The target was acyl carrier protein from Chloroflexota.

Target sequence: MSAVEDTVKDIVVKIVHCEREILKPEATFQDMKADSLDMVQVLVALEDEFGIEIPDEDAQKFKNFGDFVSYVEARVAEKKGNA

Starting nanobody sequence: QVQLVESGGGVVQPGRSLRLSCAASGFTSSFGVMGWYRQAPGKQRELVASIDLISGRTNYADSVKGRFTISRDNSKNTMYLQMNSLKPEDTAVYYCAKEDYPKYGPSYTYWGQGTQVTVSS

Predicted structure:
């Protein structure tokens, strides 16, 4: 489990108030019991934590927790490459 | 532009069913709440049913619980209201609404133009 994934889990648990154990790659937003406001707050928190942008058009394609982690990992790697 | 277009209203006898549809088009966030509101003559607009677009959590007015069901079809960006066991007191103009939650700034609510439902013998 990557440091990015650990941090994403921390953020999701804090905002959504779900059990950390359910945050497997295949976990859906329904599995997490996240509503629309929760997910908007998660996106803002991820942008702030990692210094990245998550446009609405990209976020709308996320189906599960794994999509969040993969997206953030890719953006973090891209940011490091541009530094 | 976001547009909400209702359909499926009409005149029916008590005890019958109707299914309302709300087709959303234009730029819309995947985050928010869609719902049905109704307004009878001389009364305030009231929430009938809502569904959160992420969680799928639903809420219903007490007066329609067990009779009405809200649902959506993500592939068609369409929301439905199945209205069973209709009563004369369900007579109203029914409005589709979508409340968007942007990352920045205040939420917005978009409204359809409404569809008439009349329940009478």
């Amino acid at each position: 489990m990557s440091a990015v994934e650990d941090t994403v889990k921390d953020i999701v648990v804090k905002i959504v108030h779900c059990e950390r154990e359910i945050l497997k790659p295949e976990a859906t937003f329904q599995d997490m019991k996240a509503d629309s406001l929760d997910m908007v707050q998660v996106l803002v928190a991820l942008e702030d934590e990692f210094g990245i942008e998550i446009p609405d058009e990209d976020a709308q394609k996320f189906k599960n927790f794994g999509d969040f982690v993969s997206y953030v990992e890719a953006r973090v790697a891209e940011k490091k490459g541009n530094a | 532009q976001v547009q909400l277009v209702e359909s499926g209203g009409g005149v029916v006898q008590p005890g019958r069913s109707l299914r309302l549809s709300c087709a959303a088009s234009g730029f819309t966030s995947s985050f928010g709440v869609m719902g049905w509101y109704r307004q009878a003559p001389g009364k305030q607009r009231e929430l009938v049913a809502s569904i959160d677009l992420i969680s799928g959590r639903t809420n219903y007015a007490d007066s329609v619980k067990g009779r009405f069901t809200i649902s959506r079809d993500n592939s068609k960006n369409t929301m439905y209201l199945q209205m069973n066991s209709l009563k004369p007191e369900d007579t109203a103009v029914y409005y589709c609404a979508k409340e968007d939650y942007p990352k920045y700034g205040p939420s917005y609510t978009y409204w359809g133009q409404g569809t008439q439902v009349t329940v009478s013998s």

The structures and outcomes described here were predicted by computation and, though plausible, have not been checked by experiment.

## Trial 1: Ser30 to Lys

With the binder's Ser30 changed to Lys in CDR1, predicted binding came out stronger than for the starting design. Serine had only rested against target Gln60. Lysine kept that contact, hydrogen-bonded to the backbone of target Gln60 and Phe62, and bonded to Gln60 through its own backbone, while binder Ser29 also gained a bond to Gln60. Lysine's long, amine-tipped side chain probably reached carbonyl oxygens that serine could not. The substitution was kept.

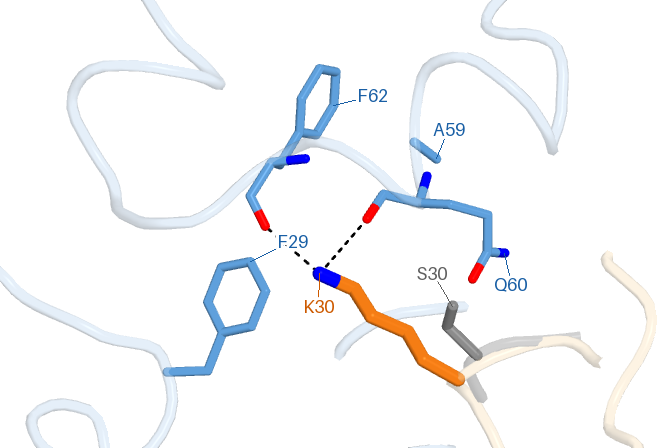
Ser30 to Lys near target Gln60 and Phe62, with the old side chain gray, the new one orange and target residues blue. Dashes in these pictures mark polar contacts in a single prediction; the description keeps to bonds found in a majority of the models.

## Trial 2: Lys30 to Glu, Tyr101 to Ile

Against the best design so far, Lys30 to Glu with Tyr101 to Ile was predicted to make a poorer binder. Glutamate, whose side chain cannot donate hydrogen bonds to carbonyls, retained only the packing against target Gln60. In CDR3, Ile101 kept tyrosine's contacts with target Ser36 and Leu37 and added Val40. Binder Arg57 also lost its salt bridge to target Asp35. The two effects could not be separated, and neither substitution was kept.

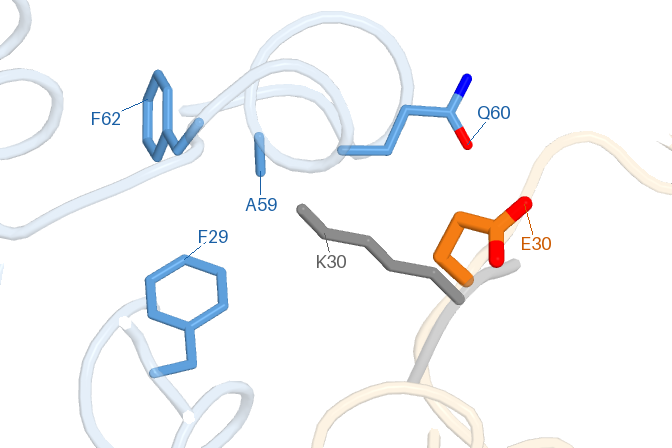
Lys30 to Glu beside target Gln60 and Phe62.

## Trial 3: Lys30 to Tyr

The prediction flagged Lys30 to Tyr as a possible loss of affinity. The ring lay against target Gln60, but lysine's hydrogen bonds disappeared, along with the one from binder Ser29. Packing alone apparently could not replace them, so Lys30 stayed.

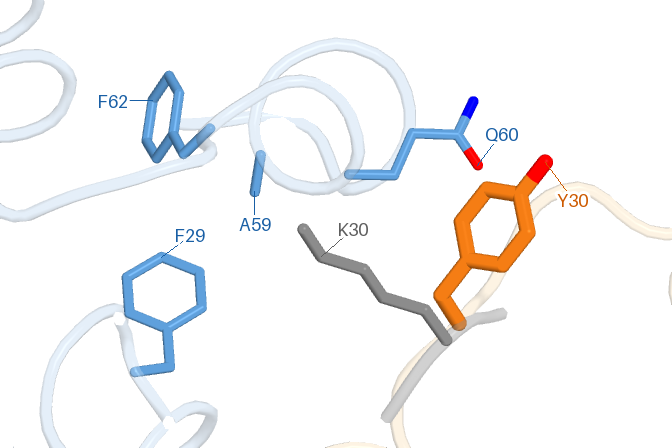
Lys30 to Tyr beside target Ala59, Gln60 and Phe62.

## Trial 4: Gly32 to Gln

As a result of changing Gly32 to Gln, predicted affinity fell sharply. The backbone hydrogen bond to target Ser36 survived, but the new side chain added nothing. Binder Ser29 and Lys30 each lost a bond to target Gln60, and binder Tyr101 came away from target Leu37. This suggested that a large residue here displaced its neighbours, and glycine was retained.

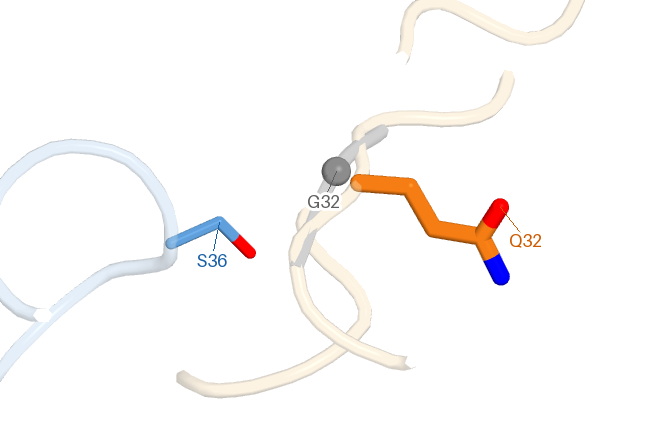
Gly32 to Gln next to target Ser36.

## Trial 5: Lys103 to Tyr

With Lys103 changed to Tyr in CDR3, modelled binding came out far weaker than for the best design so far. Lysine had formed a salt bridge with target Glu47 and a hydrogen bond to the backbone of target Ile54. Tyrosine made neither, although it spread beyond target Val44 and Glu47 to Val40, Leu43, Ile54 and Asp56. On this acidic patch, a positive charge seemed to matter more than broader packing, and Lys103 stayed.

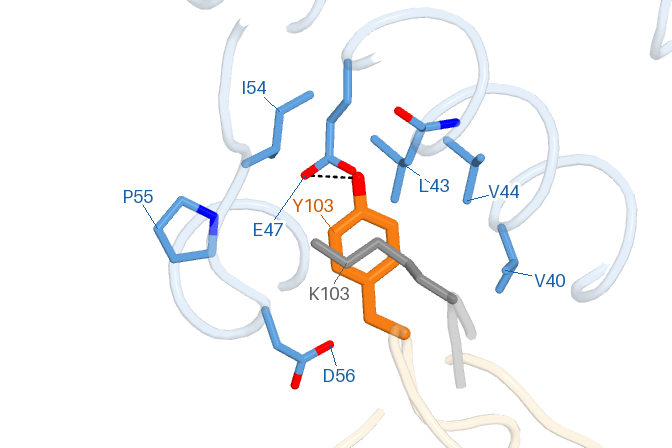
Lys103 to Tyr among target Val44, Glu47, Ile54 and Asp56.

## Trial 6: Ser55 to Asp, Tyr101 to Lys

Against the best design so far, Ser55 to Asp with Tyr101 to Lys was predicted to give a much poorer binder. The variant could not be placed reliably on the target, so its contacts were unknown. Ser55, in CDR2, had touched target Asp35, which might repel another aspartate, and Tyr101 had covered target Leu37, an unlikely partner for a charge. Either could have been responsible, and both were dropped.

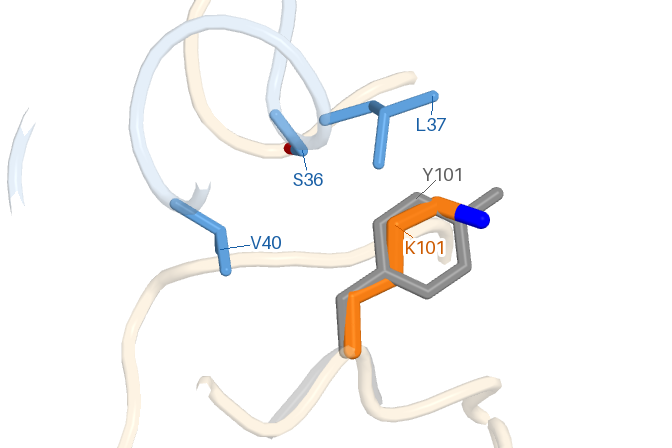
Tyr101 to Lys with target Ser36, Leu37 and Val40.

## Trial 7: Lys30 to Trp

Lys30 to Trp was flagged in the model as a possible affinity loss. Like tyrosine, tryptophan leaned on target Gln60 without reproducing lysine's bonds to Gln60 and Phe62, and binder Ser29 again lost its bond. The position appeared to reward a well-placed donor over bulk, so lysine remained.

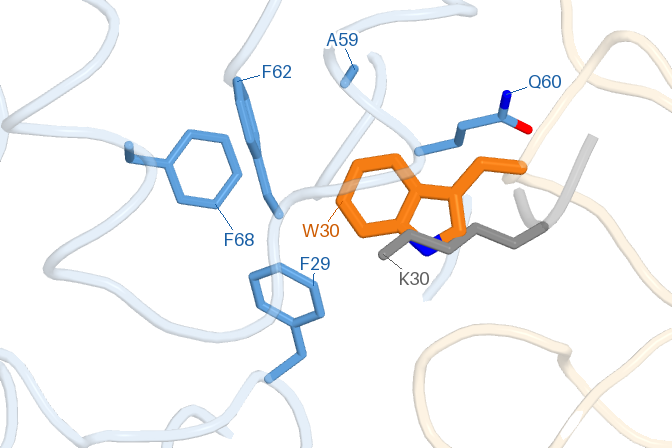
Lys30 to Trp near target Gln60, Phe62 and Phe68.

## Trial 8: Phe31 to His, Gly32 to Leu

As a result of Phe31 to His and Gly32 to Leu, computed affinity dropped steeply. No dependable arrangement of the complex emerged. Phe31 had sat on a hydrophobic patch formed by target Met39, Val40, Leu43 and Ala59, which the more polar histidine probably suited less well. Leucine may also have crowded position 32, as glutamine seemed to. The pair was discarded without revealing which mattered more.

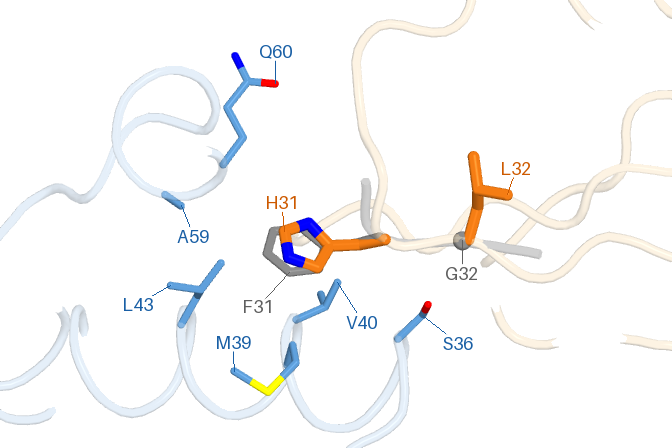
Phe31 to His and Gly32 to Leu with target Ser36, Met39, Val40 and Leu43.

## Trial 9: Thr28 to Ser

With Thr28 changed to Ser, predicted binding came out about equal to that of the best design so far. Both versions of this CDR1 residue only grazed target Gln60, so removing a methyl group presumably had little to disturb. The substitution was not carried forward.

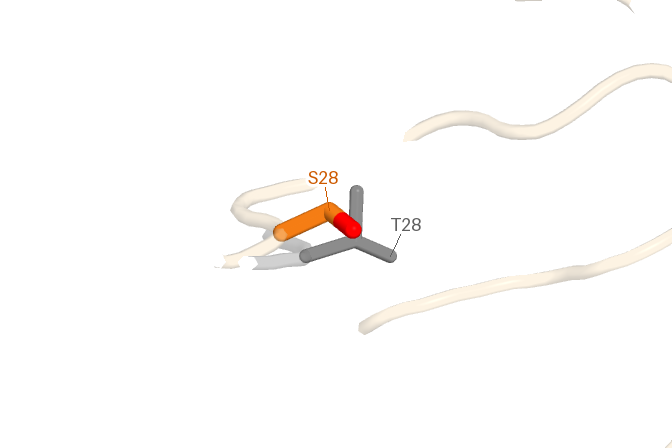
Thr28 to Ser, with no target residue near enough to draw.

## Trial 10: Lys30 to Ile, Phe31 to Leu

Compared with the best design so far, Lys30 to Ile with Phe31 to Leu was predicted to leave a poorer binder. Isoleucine touched target Gln60, but the hydrogen bonds from binder positions 29 and 30 were gone. Leucine reached only target Val40, giving up Met39, Leu43 and Ala59. Both losses plausibly contributed, and neither substitution was kept.

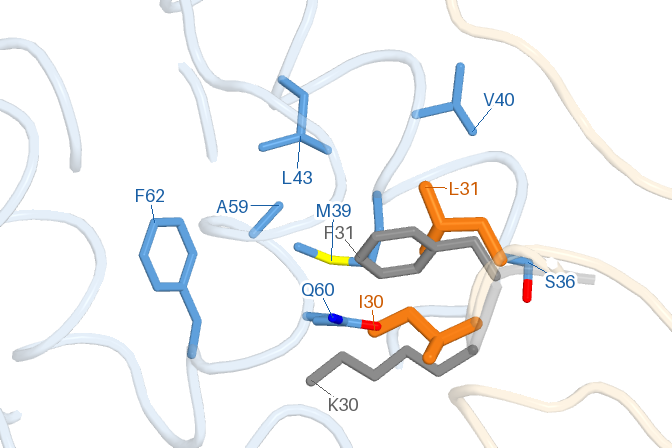
Lys30 to Ile and Phe31 to Leu with target Val40, Leu43, Gln60 and Phe62.

## Trial 11: Thr28 to Ile, Val33 to Ile

The prediction flagged Thr28 to Ile with Val33 to Ile as a possible gain in affinity. Position 28 still only brushed target Gln60, and position 33 had no consistent target contact before or after. Binder Lys103 newly packed against target Leu43, but the substituted residues' own contacts did not explain the result. Both were carried forward.

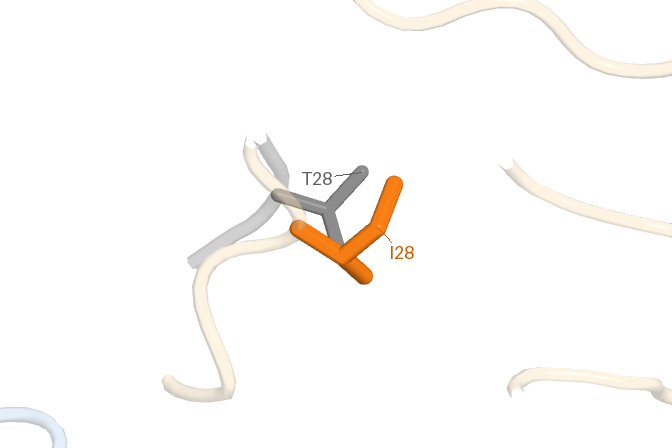
Thr28 to Ile, with no target residue close enough to show.

## Trial 12: Ser55 to Thr

As a result of changing Ser55 to Thr, predicted affinity decreased greatly. Serine had fitted against target Asp35, whereas threonine only skimmed target Gln30, Ala34 and Asp35. Binder Asp52 and Ile54 also drew back from Asp35, and binder Lys103 left target Leu43. The added methyl group may have upset a close fit in CDR2, outweighing any relief from separating the two aspartates. Ser55 was retained.

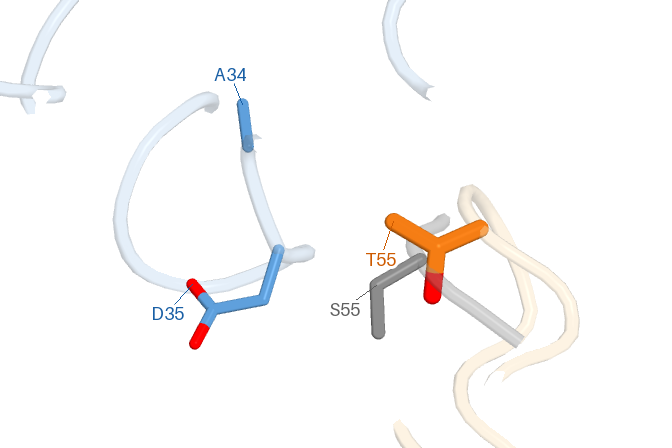
Ser55 to Thr beside target Ala34 and Asp35.

## Trial 13: Tyr101 to Asn

With Tyr101 changed to Asn, computed binding came out much weaker than for the best design so far. Asparagine touched target Val40 instead of Ser36 and Leu37. Binder Lys103 lost its bond to the backbone of target Ile54, which binder Tyr104 took up while leaving target Val44. Replacing the ring with a small polar group seemed to rearrange CDR3, and Tyr101 stayed.

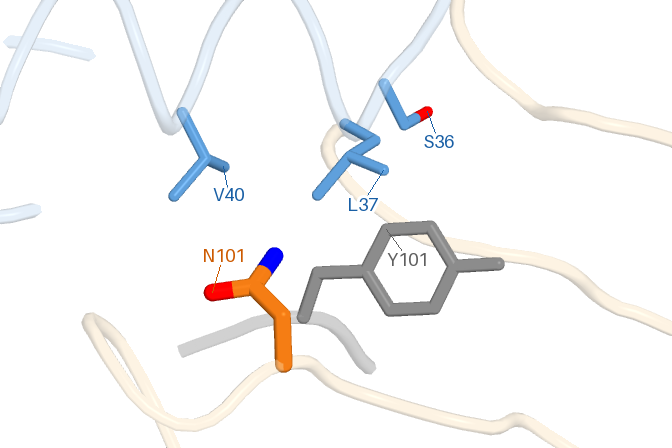
Tyr101 to Asn near target Ser36, Leu37 and Val40.

## Trial 14: Phe31 to Thr, Lys103 to Glu

Against the best design so far, Phe31 to Thr with Lys103 to Glu was predicted to produce a far poorer binder. Its placement was too uncertain for contacts to be read. Threonine was probably too small for phenylalanine's hydrophobic patch, and glutamate would have faced the like charge of target Glu47. Their separate costs were unknown, and both were dropped.

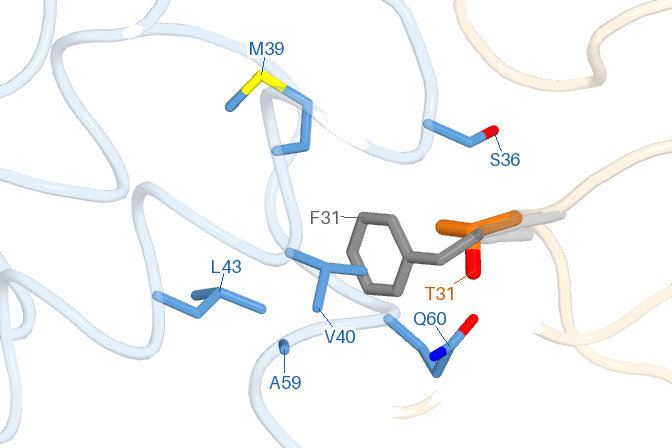
Phe31 to Thr, laid onto the earlier design's pose, with target Met39, Val40, Leu43 and Ala59.

## Trial 15: Phe31 to Leu, Gly32 to Ala

Phe31 to Leu with Gly32 to Ala registered in the model as a possible affinity loss. Leucine again reached only target Val40, while alanine preserved the backbone bond to target Ser36. Binder Phe27 and Lys30 stopped packing against target Gln60, and Lys30 lost its bond to target Phe62. The contacts pointed toward the missing ring, although neither substitution was tested alone. The pair was set aside.

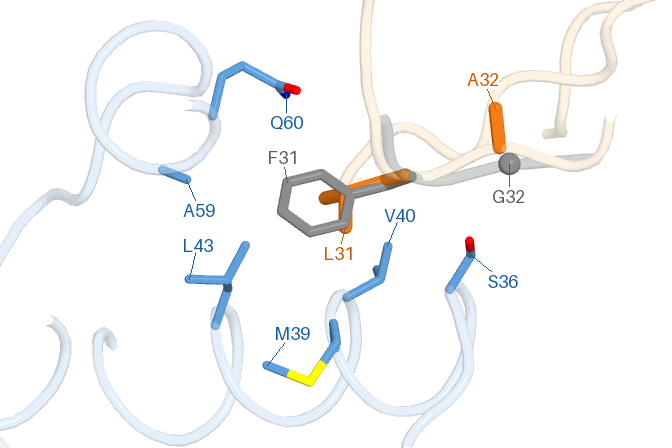
Phe31 to Leu and Gly32 to Ala with target Ser36, Met39, Val40 and Leu43.

## Trial 16: Pro102 to Asn

As a result of changing Pro102 to Asn, modelled affinity decreased. Proline had lightly touched target Val40, and asparagine added only a faint contact with target Asp56. Binder Tyr101 gained packing against Val40, but binder Lys103 left target Leu43 and binder Tyr104 lost its hydrogen bond to target Glu47. The cost probably came through these neighbours, and the substitution was not kept.

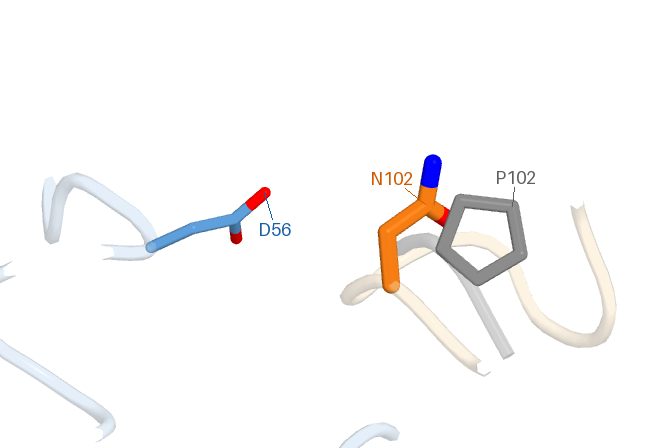
Pro102 to Asn near target Asp56.

## Trial 17: Gly32 to Ala, Pro102 to Leu

With Gly32 to Ala and Pro102 to Leu, predicted binding came out stronger than for the best design so far. Ala32 kept the backbone bond to target Ser36, and Leu102, like proline, only grazed target Val40. Nearby, binder Tyr101 gained contact with Val40, and binder Lys103 added a salt bridge to target Asp56. The loops may have settled more favorably, though neither substitution could be credited alone. Both were kept.

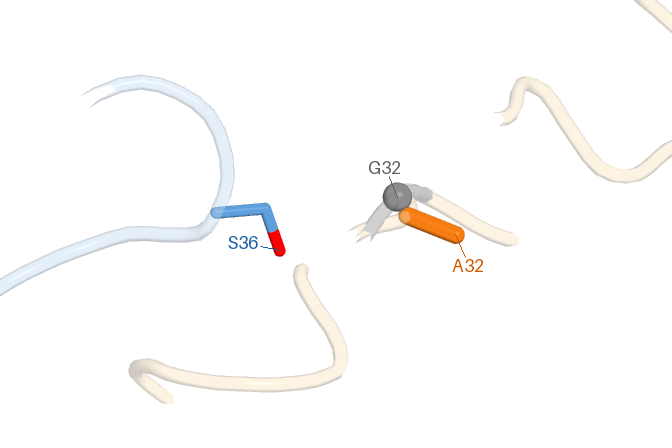
Gly32 to Ala next to target Ser36.

## The final design

The best design overall combined Thr28 to Ile, Ser30 to Lys, Gly32 to Ala, Val33 to Ile and Pro102 to Leu, and was predicted to bind far better than the start.

Final sequence: QVQLVESGGGVVQPGRSLRLSCAASGFISKFAIMGWYRQAPGKQRELVASIDLISGRTNYADSVKGRFTISRDNSKNTMYLQMNSLKPEDTAVYYCAKEDYLKYGPSYTYWGQGTQVTVSS

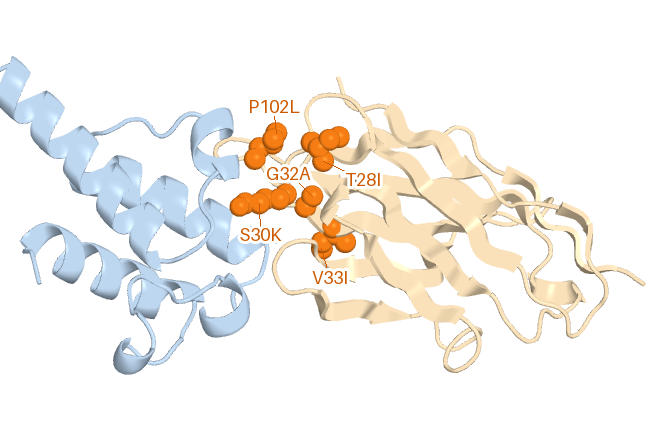
The whole final complex, with the target pale blue, the binder pale orange and side chains that differ from the start as orange spheres.

## What this target wanted from a binder

The predictions favored aromatic packing on the target's hydrophobic surface, flanked by lysines. Binder Phe31 covered target Met39, Val40, Leu43 and Ala59, and binder Tyr101 covered target Ser36, Leu37 and Val40. Binder Lys30 bonded to the backbone of target Gln60 and Phe62, while binder Lys103 paired with target Glu47 and Asp56, with its neighbour Tyr104 also bonding to Glu47. Binder Asp52 and Ile54 sat against target Asp35 and Ser36 but were never varied.

Small side chains were favored where the fit seemed close: glycine or alanine at binder position 32, and serine at 55. The binder's Ile28, Ile33 and Leu102 arrived in favorable pairs despite little direct contact, so their individual value remained uncertain. The predictions argued against replacing either lysine, even with a large ring, adding bulk at 55 or much bulk at 32, and putting asparagine at 101 or 102. Every variant lacking Phe31 also fared worse, although each carried a second substitution.